The binder covered a mostly helical patch of EpsJ, a putative glycosyltransferase from Bacillota. This surface was rich in charged side chains, with glutamates, arginines and a lysine lying around an isoleucine and a tyrosine.

The target sequence, possibly a single domain of the protein: MDDLISVIIPCFNVEKYINRCLESVLRQTYQRLEIILVDDGSTDCTGSICDRYSKENEKIKVIHKENGGASSARNLGMMHATGKYIGFVDSDDWISDDFYSYLYELMITYNADIAECGYRLMDTCKSTIVCSEEINILNNSGLWTISSG

The starting binder, an antibody Fv: VH: DVQLQESGPSLVKPSQTLSLTCSVTGDSVTSNSWSWIRKFPGNRLEYMGFVKSDGSTEYNPSLKSRISITRDTSKNQYYLDLNSVTTEDTATYYCANGSLSYWGQGTLVTVSA VL: DIVLTQSPATLSVTPGNSVSLSCRASQSISSFLHWYQQKSHESPRLLIKYVSVSMSGIPSRFSGSGSGTDFTLSINSVETEDFGMYFCQQNKDDPQTFGGGTKLEIK

A model of the two together, with the target as the first chain:
Amino acid sequence: MDDLISVIIPCFNVEKYINRCLESVLRQTYQRLEIILVDDGSTDCTGSICDRYSKENEKIKVIHKENGGASSARNLGMMHATGKYIGFVDSDDWISDDFYSYLYELMITYNADIAECGYRLMDTCKSTIVCSEEINILNNSGLWTISSG
Amino acid sequence: DVQLQESGPSLVKPSQTLSLTCSVTGDSVTSNSWSWIRKFPGNRLEYMGFVKSDGSTEYNPSLKSRISITRDTSKNQYYLDLNSVTTEDTATYYCANGSLSYWGQGTLVTVSA
Amino acid sequence: DIVLTQSPATLSVTPGNSVSLSCRASQSISSFLHWYQQKSHESPRLLIKYVSVSMSGIPSRFSGSGSGTDFTLSINSVETEDFGMYFCQQNKDDPQTFGGGTKLEIK
Repeated sequence: MDDLISVIIPCFNVEKYINRCLESVLRQTYQRLEIILVDDGSTDCTGSICDRYSKENEKIKVIHKENGGASSARNLGMMHATGKYIGFVDSDDWISDDFYSYLYELMITYNADIAECGYRLMDTCKSTIVCSEEINILNNSGLWTISSG
Repeated sequence: DVQLQESGPSLVKPSQTLSLTCSVTGDSVTSNSWSWIRKFPGNRLEYMGFVKSDGSTEYNPSLKSRISITRDTSKNQYYLDLNSVTTEDTATYYCANGSLSYWGQGTLVTVSA
Repeated sequence: DIVLTQSPATLSVTPGNSVSLSCRASQSISSFLHWYQQKSHESPRLLIKYVSVSMSGIPSRFSGSGSGTDFTLSINSVETEDFGMYFCQQNKDDPQTFGGGTKLEIK
């Protein structure tokens, strides 16, 4: 049984990028996702784009707050998260289709509390490649670095 | 992958209710909003409305008094009922997800005496 | 309701040439404009969302531009598989509406 991952996406004046980011999260091969968009007081169309996505996709929740910076937005998103694991995606980035499937398998395989790899990869990389050359895993046994390949 | 399939009658008489079913596979009807769209002769597309997993709906105001969209989560299906049809309701009817990124094959419904 | 006007109604092109399809909104819809392709006897296929975001699997020869009330779908080096109907659609205001379409046909 797949565990729920909460994906937190802080958003501030990213109307030009947020669509690409959200489409990449919605098409993930990992299905058990909760997507939490935190609109940090945007003054452009970011907030209304987020609201339309939430209206059309039940996996997406939107929180609007007064501007307080990315850390305050991430913290508010984490307070609403219900998943066993927390993921973060920058609203001006996008991720490969298997991004969370890959990270989830690594976390299970290494009994990790934290796993990370590059997620800005598709701007300069092929669409089918997870471009992180190193993966950092932190668990009770220490810090691990894994090369893909 | 998400797949949508329309089913129902191809011929309906005027004044009757047009009833269509959309069967969803590859996703749960509780995971998304689900829409109905129709295409008239002459290639005009009309968004009809949608239903969310909690049963709430939004309808095109032009249809509001005649349209009902419902779902059955146990069958993973959602439905269109269009009351009091006329020949002007002859169209190809499509089911689609809320973002209109997945569409069924479409079913032609003719309204004729 | 927001009216979307597509022009031209029909566009004849020799494969290999490039084309642009126009969609004009009756009021500003910001970036809430999406493009669909529909070939004969097929359902509509979403090509581009929010003006310029290509869906997965869409050939790179398709691109979108515009904002506000004027939007363009560009097809560089048209291929024979590209012939069919093209629709724009807005979801800025309810009800969502579609344009009347542009038929892309072989010259």

Binder residues are marked HC (heavy chain) or LC (light chain), and unmarked residues belong to the target. Numbering is sequential along each chain and follows no antibody scheme. Every verdict on binding came from scoring the interface of a predicted structure, so neither structures nor outcomes were measured.

At the start, the LC lay across N19, E23 and the helix running through S48 to E56, while the HC met K55 and the loop residue E58. Each design was made from the baseline, the best design up to that point, and compared with it.

## Design 1: CDR-L1

LC S31W and LC F32Y versus the baseline: a large advantage to the baseline in predicted binding. LC F32 had rested against S48, I49 and R52, while LC S31 had only grazed I49. The variant could not be placed on the target with confidence, leaving no new contacts to read. Enlarging two neighbors may have crowded the helix, but neither mutation was tested alone. Both were dropped.

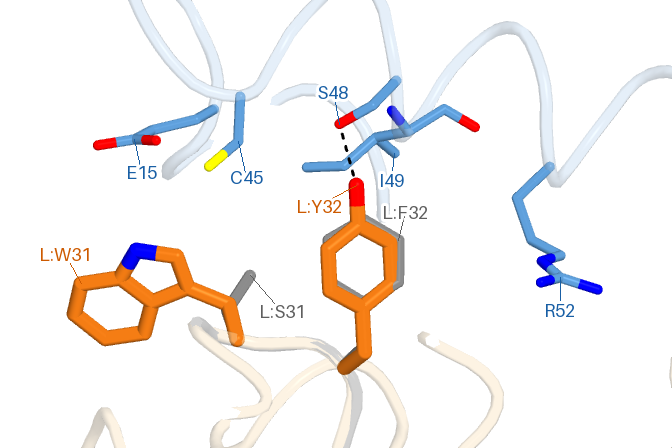
LC F32Y and LC S31W near target S48, I49 and R52, with old side chains in gray, new ones in orange and target residues in blue. Each close-up shows one of several predicted models, with close polar atoms joined by dashes; some don't hold up in repeat predictions, and the text doesn't count them.

## Design 2: CDR-L2

Under LC S56L, predicted affinity held about steady. The serine had scarcely reached R27, whereas the longer leucine lay against it. Leucine can pack along an arginine's hydrocarbon stem, but this contact apparently added little. The baseline kept its serine.

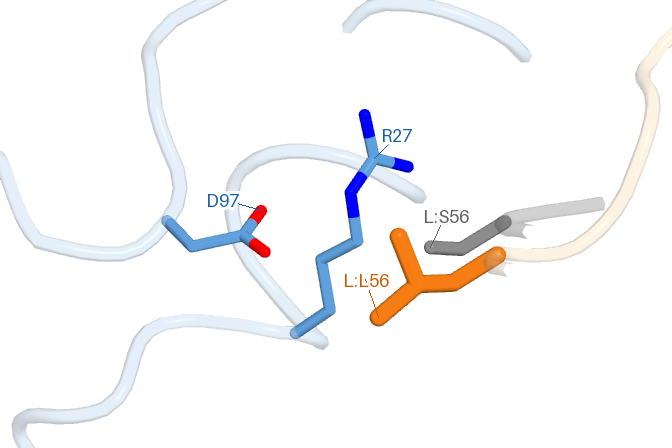
LC S56L with target R27 and D97.

## Design 3: CDR-H2

Relative to the baseline, HC F50W made the modelled interaction neither stronger nor weaker. Phenylalanine had leaned on K55, and tryptophan kept that contact while extending to E56. Either ring seemed able to cover the lysine's stem, with no clear reward for extra size. The mutation was not kept.

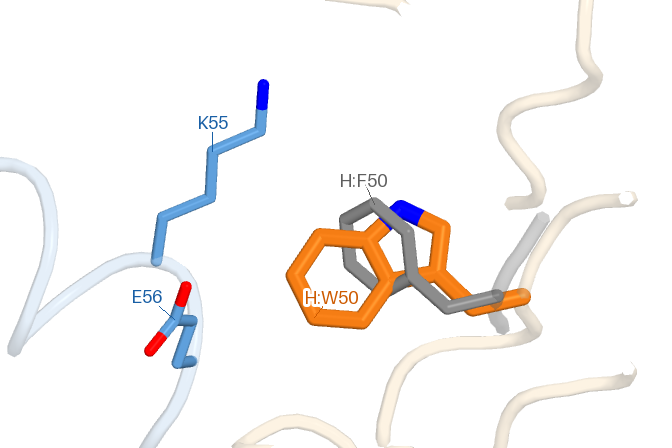
HC F50W with target K55 and E56.

## Design 4: CDR-H1 and CDR-H2

As for HC V29G, HC S31L and HC K52R, the binder was predicted to end up binding worse. HC position 29 had no steady target contact before or after, and the other two lost faint contacts with E58. HC R52 gained a hydrogen bond to the backbone of K55, as did HC S33 to that of E56.

However, HC S53 lost a hydrogen bond to E58, and the acidic HC D54 came close to that same glutamate. Poorer surroundings for E58 may have outweighed the new bonds, though no single mutation could be blamed. The baseline stood.

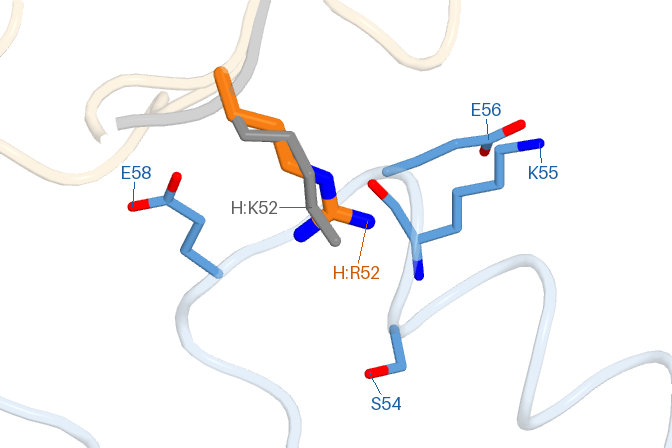
HC K52R with target K55, E56 and E58.

## Design 5: CDR-H2

A note on HC S53E: it weakened predicted affinity. The serine had hydrogen-bonded to E58 through both backbone and side chain. Glutamate preserved the backbone bond and the packing, but replaced a hydroxyl donor with a negative charge beside another negative charge. The lost bond and the repulsion probably explained the result, and serine stayed.

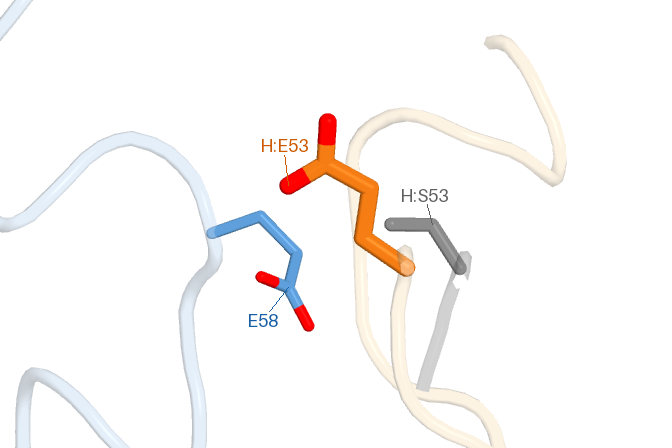
HC S53E with target E58.

## Design 6: CDR-L2

LC Y50V versus the baseline: predicted binding favored the baseline by a wide margin. The tyrosine had touched N19, I49 and Y53. With the short, branched valine, no reliable bound arrangement emerged, so contacts could not show whether the trouble was losing tyrosine or introducing valine. The mutation was discarded.

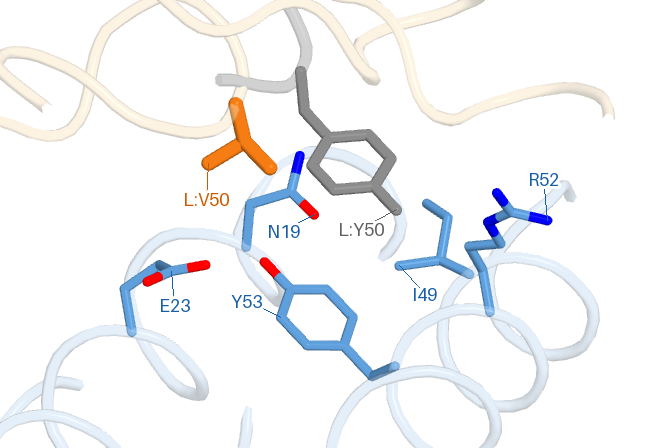
LC Y50V with target N19, I49 and Y53.

## Design 7: The three LC loops

Under LC S30N, LC V53N and LC D94G, computed affinity went down. LC N30 made fuller contact with C45 than serine had, and LC N53 lay against N19 as valine had. Glycine, however, erased the salt bridges from LC D94 to R52 and K55. Removing an acid from this basic pair was the likeliest cause, although it was not isolated. None of the three was kept.

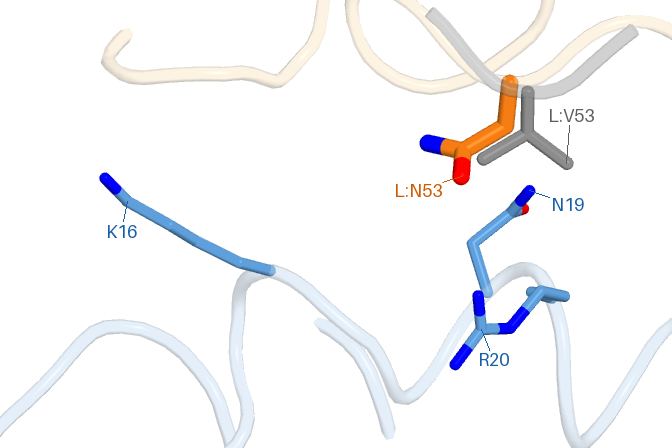
LC V53N with target K16, N19 and R20.

## Design 8: CDR-H2, CDR-L1 and CDR-L3

Relative to the baseline, HC F50D, LC F32Q and LC D94E made the predicted interaction far weaker. Polar side chains replaced the rings that had covered K55 and the S48, I49 and R52 cluster, while the acid bridging R52 and K55 grew longer. Lost aromatic packing was a plausible cause, but there was no trustworthy complex to inspect. The baseline was unchanged.

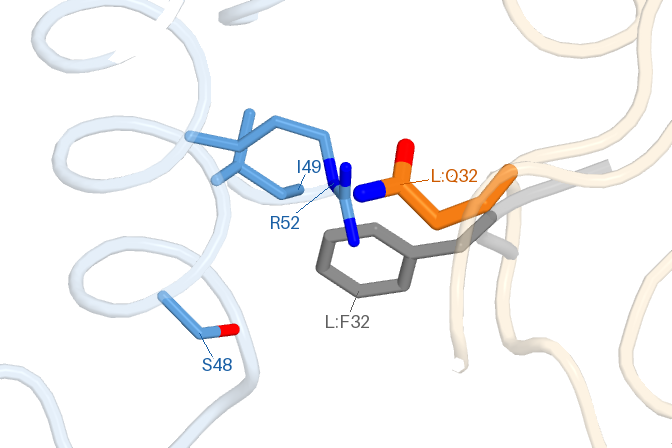
LC F32Q with target S48, I49 and R52.

## Design 9: CDR-H3 and CDR-L3

As for HC S99A and LC Q96R, the binder ended up with better predicted binding. HC A99 only brushed E56 and N57, much as serine had brushed E56. LC Q96 had hardly reached R52 or E56, whereas arginine packed against E56 and formed a salt bridge with it.

That pairing probably outweighed the cost of bringing a positive charge near R52, though the alanine may also have contributed. Both mutations entered the baseline.

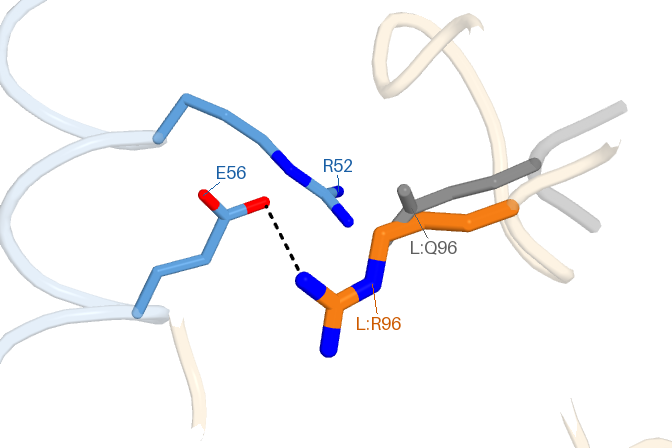
LC Q96R with target R52 and E56.

## Design 10: CDR-H2, CDR-H3 and CDR-L1

A note on HC F50H, HC G98R and LC S31T: together they sharply weakened predicted affinity. HC F50 had packed against K55, while HC G98 and LC S31 had made glancing contact with E56 and I49, respectively. Arginine might have been too bulky for the glycine's place, or histidine too polar for the phenylalanine's, but the variant's placement was too uncertain to tell. All three were dropped.

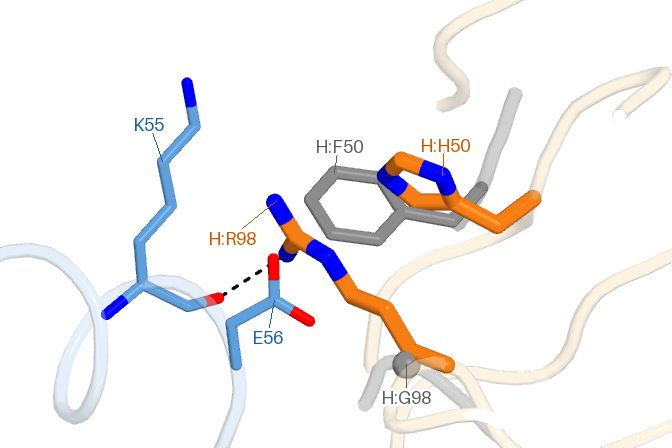
HC G98R and HC F50H with target K55 and E56.

## Design 11: CDR-H1 and CDR-L3

HC N32I, LC K92E and LC R96Y versus the baseline: the predicted advantage went to the baseline. HC I32 traded a faint contact with E58 for packing against N57, and LC position 92, previously unengaged, made a backbone hydrogen bond to R52. LC Y96 lay against R52 without the charge conflict, but offered E56 only a neutral hydrogen bond. Losing the salt bridge may have cost more than these contacts returned. The baseline stood.

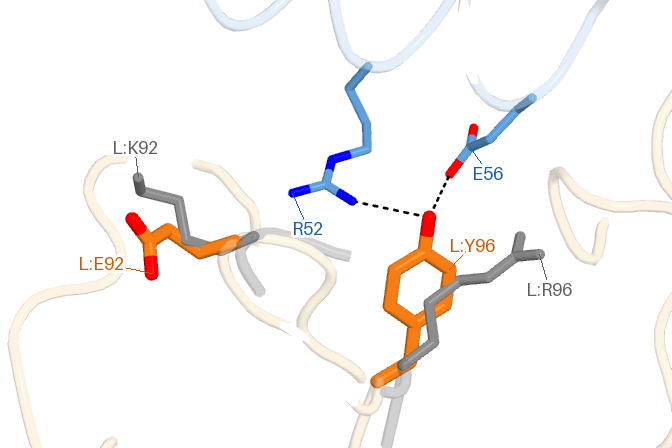
LC R96Y and LC K92E with target R52 and E56.

## Design 12: CDR-L2

Under LC Y50M, expected affinity fell. Methionine retained the tyrosine's contacts with N19 and I49 but lost the one with Y53. It may have filled this space less suitably than the ring, although that did not establish that the space needed filling. The mutation was not carried forward.

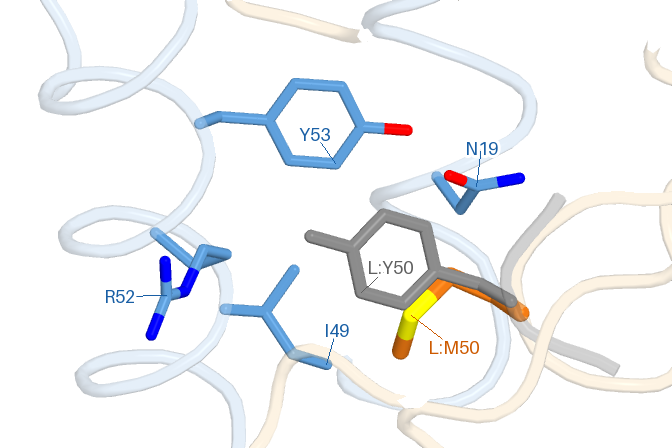
LC Y50M with target N19, I49 and Y53.

## Design 13: CDR-H3, CDR-L1 and CDR-L2

Relative to the baseline, HC G98A, LC S31N and LC V53L made the modelled interaction stronger. Alanine's methyl group turned a marginal contact with E56 into packing. LC N31 hydrogen-bonded to N19, where serine had merely grazed I49, and LC L53 extended valine's contact with N19 to R20.

Elsewhere, HC S53 regained its backbone hydrogen bond to E58, and LC K49 settled against E23. Modest enlargements seemed to improve the fit, but the credit could not be divided. All three joined the baseline.

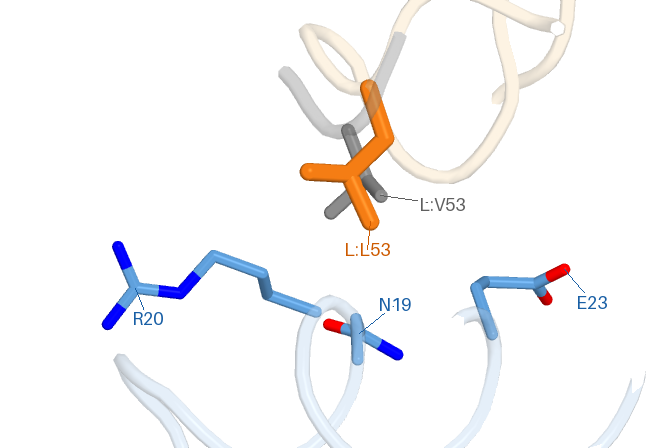
LC V53L with target N19, R20 and E23.

## Design 14: CDR-H2 and CDR-L3

As for HC F50V and LC N91R, the binder was predicted to bind far worse. LC N91 had nestled against R52 and E56, with a backbone hydrogen bond to the first and a hydrogen bond to the second. A long, positive arginine may have crowded that spot or repelled R52, while valine removed the ring beside K55. Without a dependable model of the complex, these remained guesses. Neither mutation was kept.

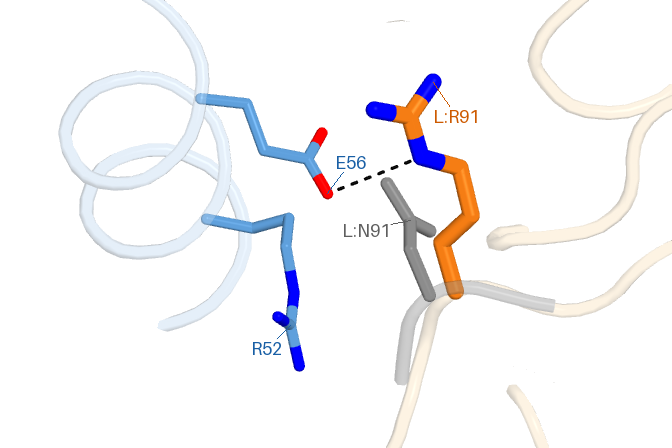
LC N91R with target R52 and E56.

## Design 15: CDR-L2

A note on LC Y50G: it improved predicted affinity. In this baseline, tyrosine had rested on N19 and Y53. Glycine barely reached N19, and LC N31 lost its hydrogen bond there, but LC K49 now packed against Y53 and LC L53 against E23.

Removing the side chain perhaps let these neighbors settle closer in a way that valine and methionine had not. Those two had been tried on earlier baselines, however, so the gain may also have depended on intervening mutations such as LC V53L. Glycine was kept.

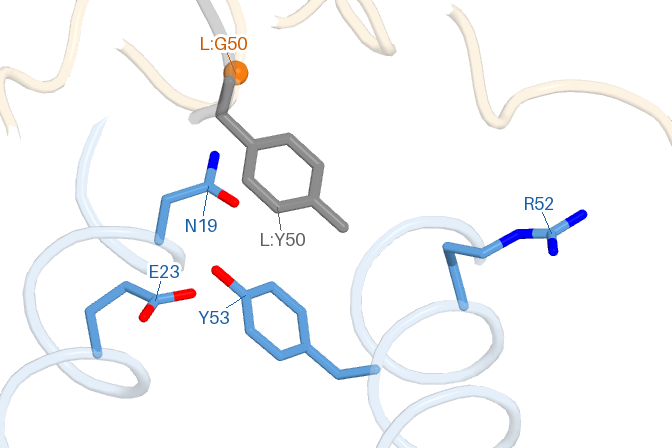
LC Y50G with target N19, E23, R52 and Y53.

## The resulting binder

Design 15 was the best overall, with far better predicted binding than the start and a confidently modelled interface. It carried HC G98A, HC S99A, LC S31N, LC Y50G, LC V53L and LC Q96R.

Its sequence: VH: DVQLQESGPSLVKPSQTLSLTCSVTGDSVTSNSWSWIRKFPGNRLEYMGFVKSDGSTEYNPSLKSRISITRDTSKNQYYLDLNSVTTEDTATYYCANAALSYWGQGTLVTVSA VL: DIVLTQSPATLSVTPGNSVSLSCRASQSISNFLHWYQQKSHESPRLLIKGVSLSMSGIPSRFSGSGSGTDFTLSINSVETEDFGMYFCQQNKDDPRTFGGGTKLEIK

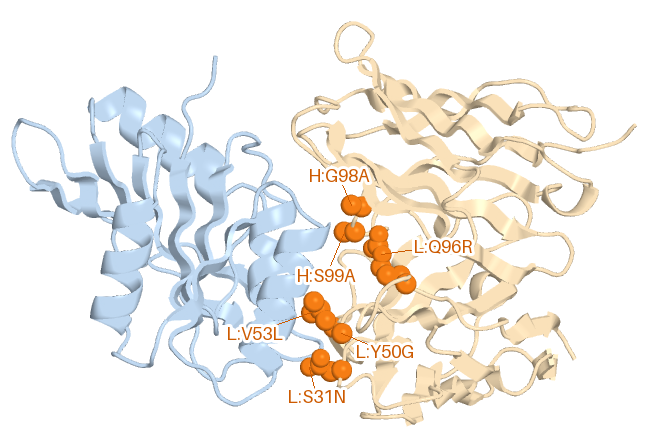
The whole final complex, with the target in pale blue, the binder in pale orange and side chains that differ from the start as orange spheres.

## What the predictions favored

The predictions favored a binder that paired up the target's charges: LC D94 with R52 and K55, HC E58 with K55, LC R96 with E56, and the framework residue LC K49 with E23. Compact, neutral polar residues supplied hydrogen bonds, with LC N91 at R52 and E56, and HC S33 and HC S53 at target E58.

For packing, the favored designs kept LC F32 over S48, I49 and R52, and phenylalanine at HC position 50 beside K55, where tryptophan did about as well. A small HC A98 sat against E56. Glycine at LC position 50 accompanied a hydrophobic LC L53 across N19, R20 and E23, with LC M55 also on E23.

The clearest things to avoid were an acid at HC position 53, facing target E58, and valine or methionine at LC position 50. Combined mutations argued more tentatively against removing the salt bridges of LC D94 or LC R96, replacing LC F32, putting small or polar residues at HC position 50, and adding bulky side chains at LC positions 31 and 91 or HC position 98.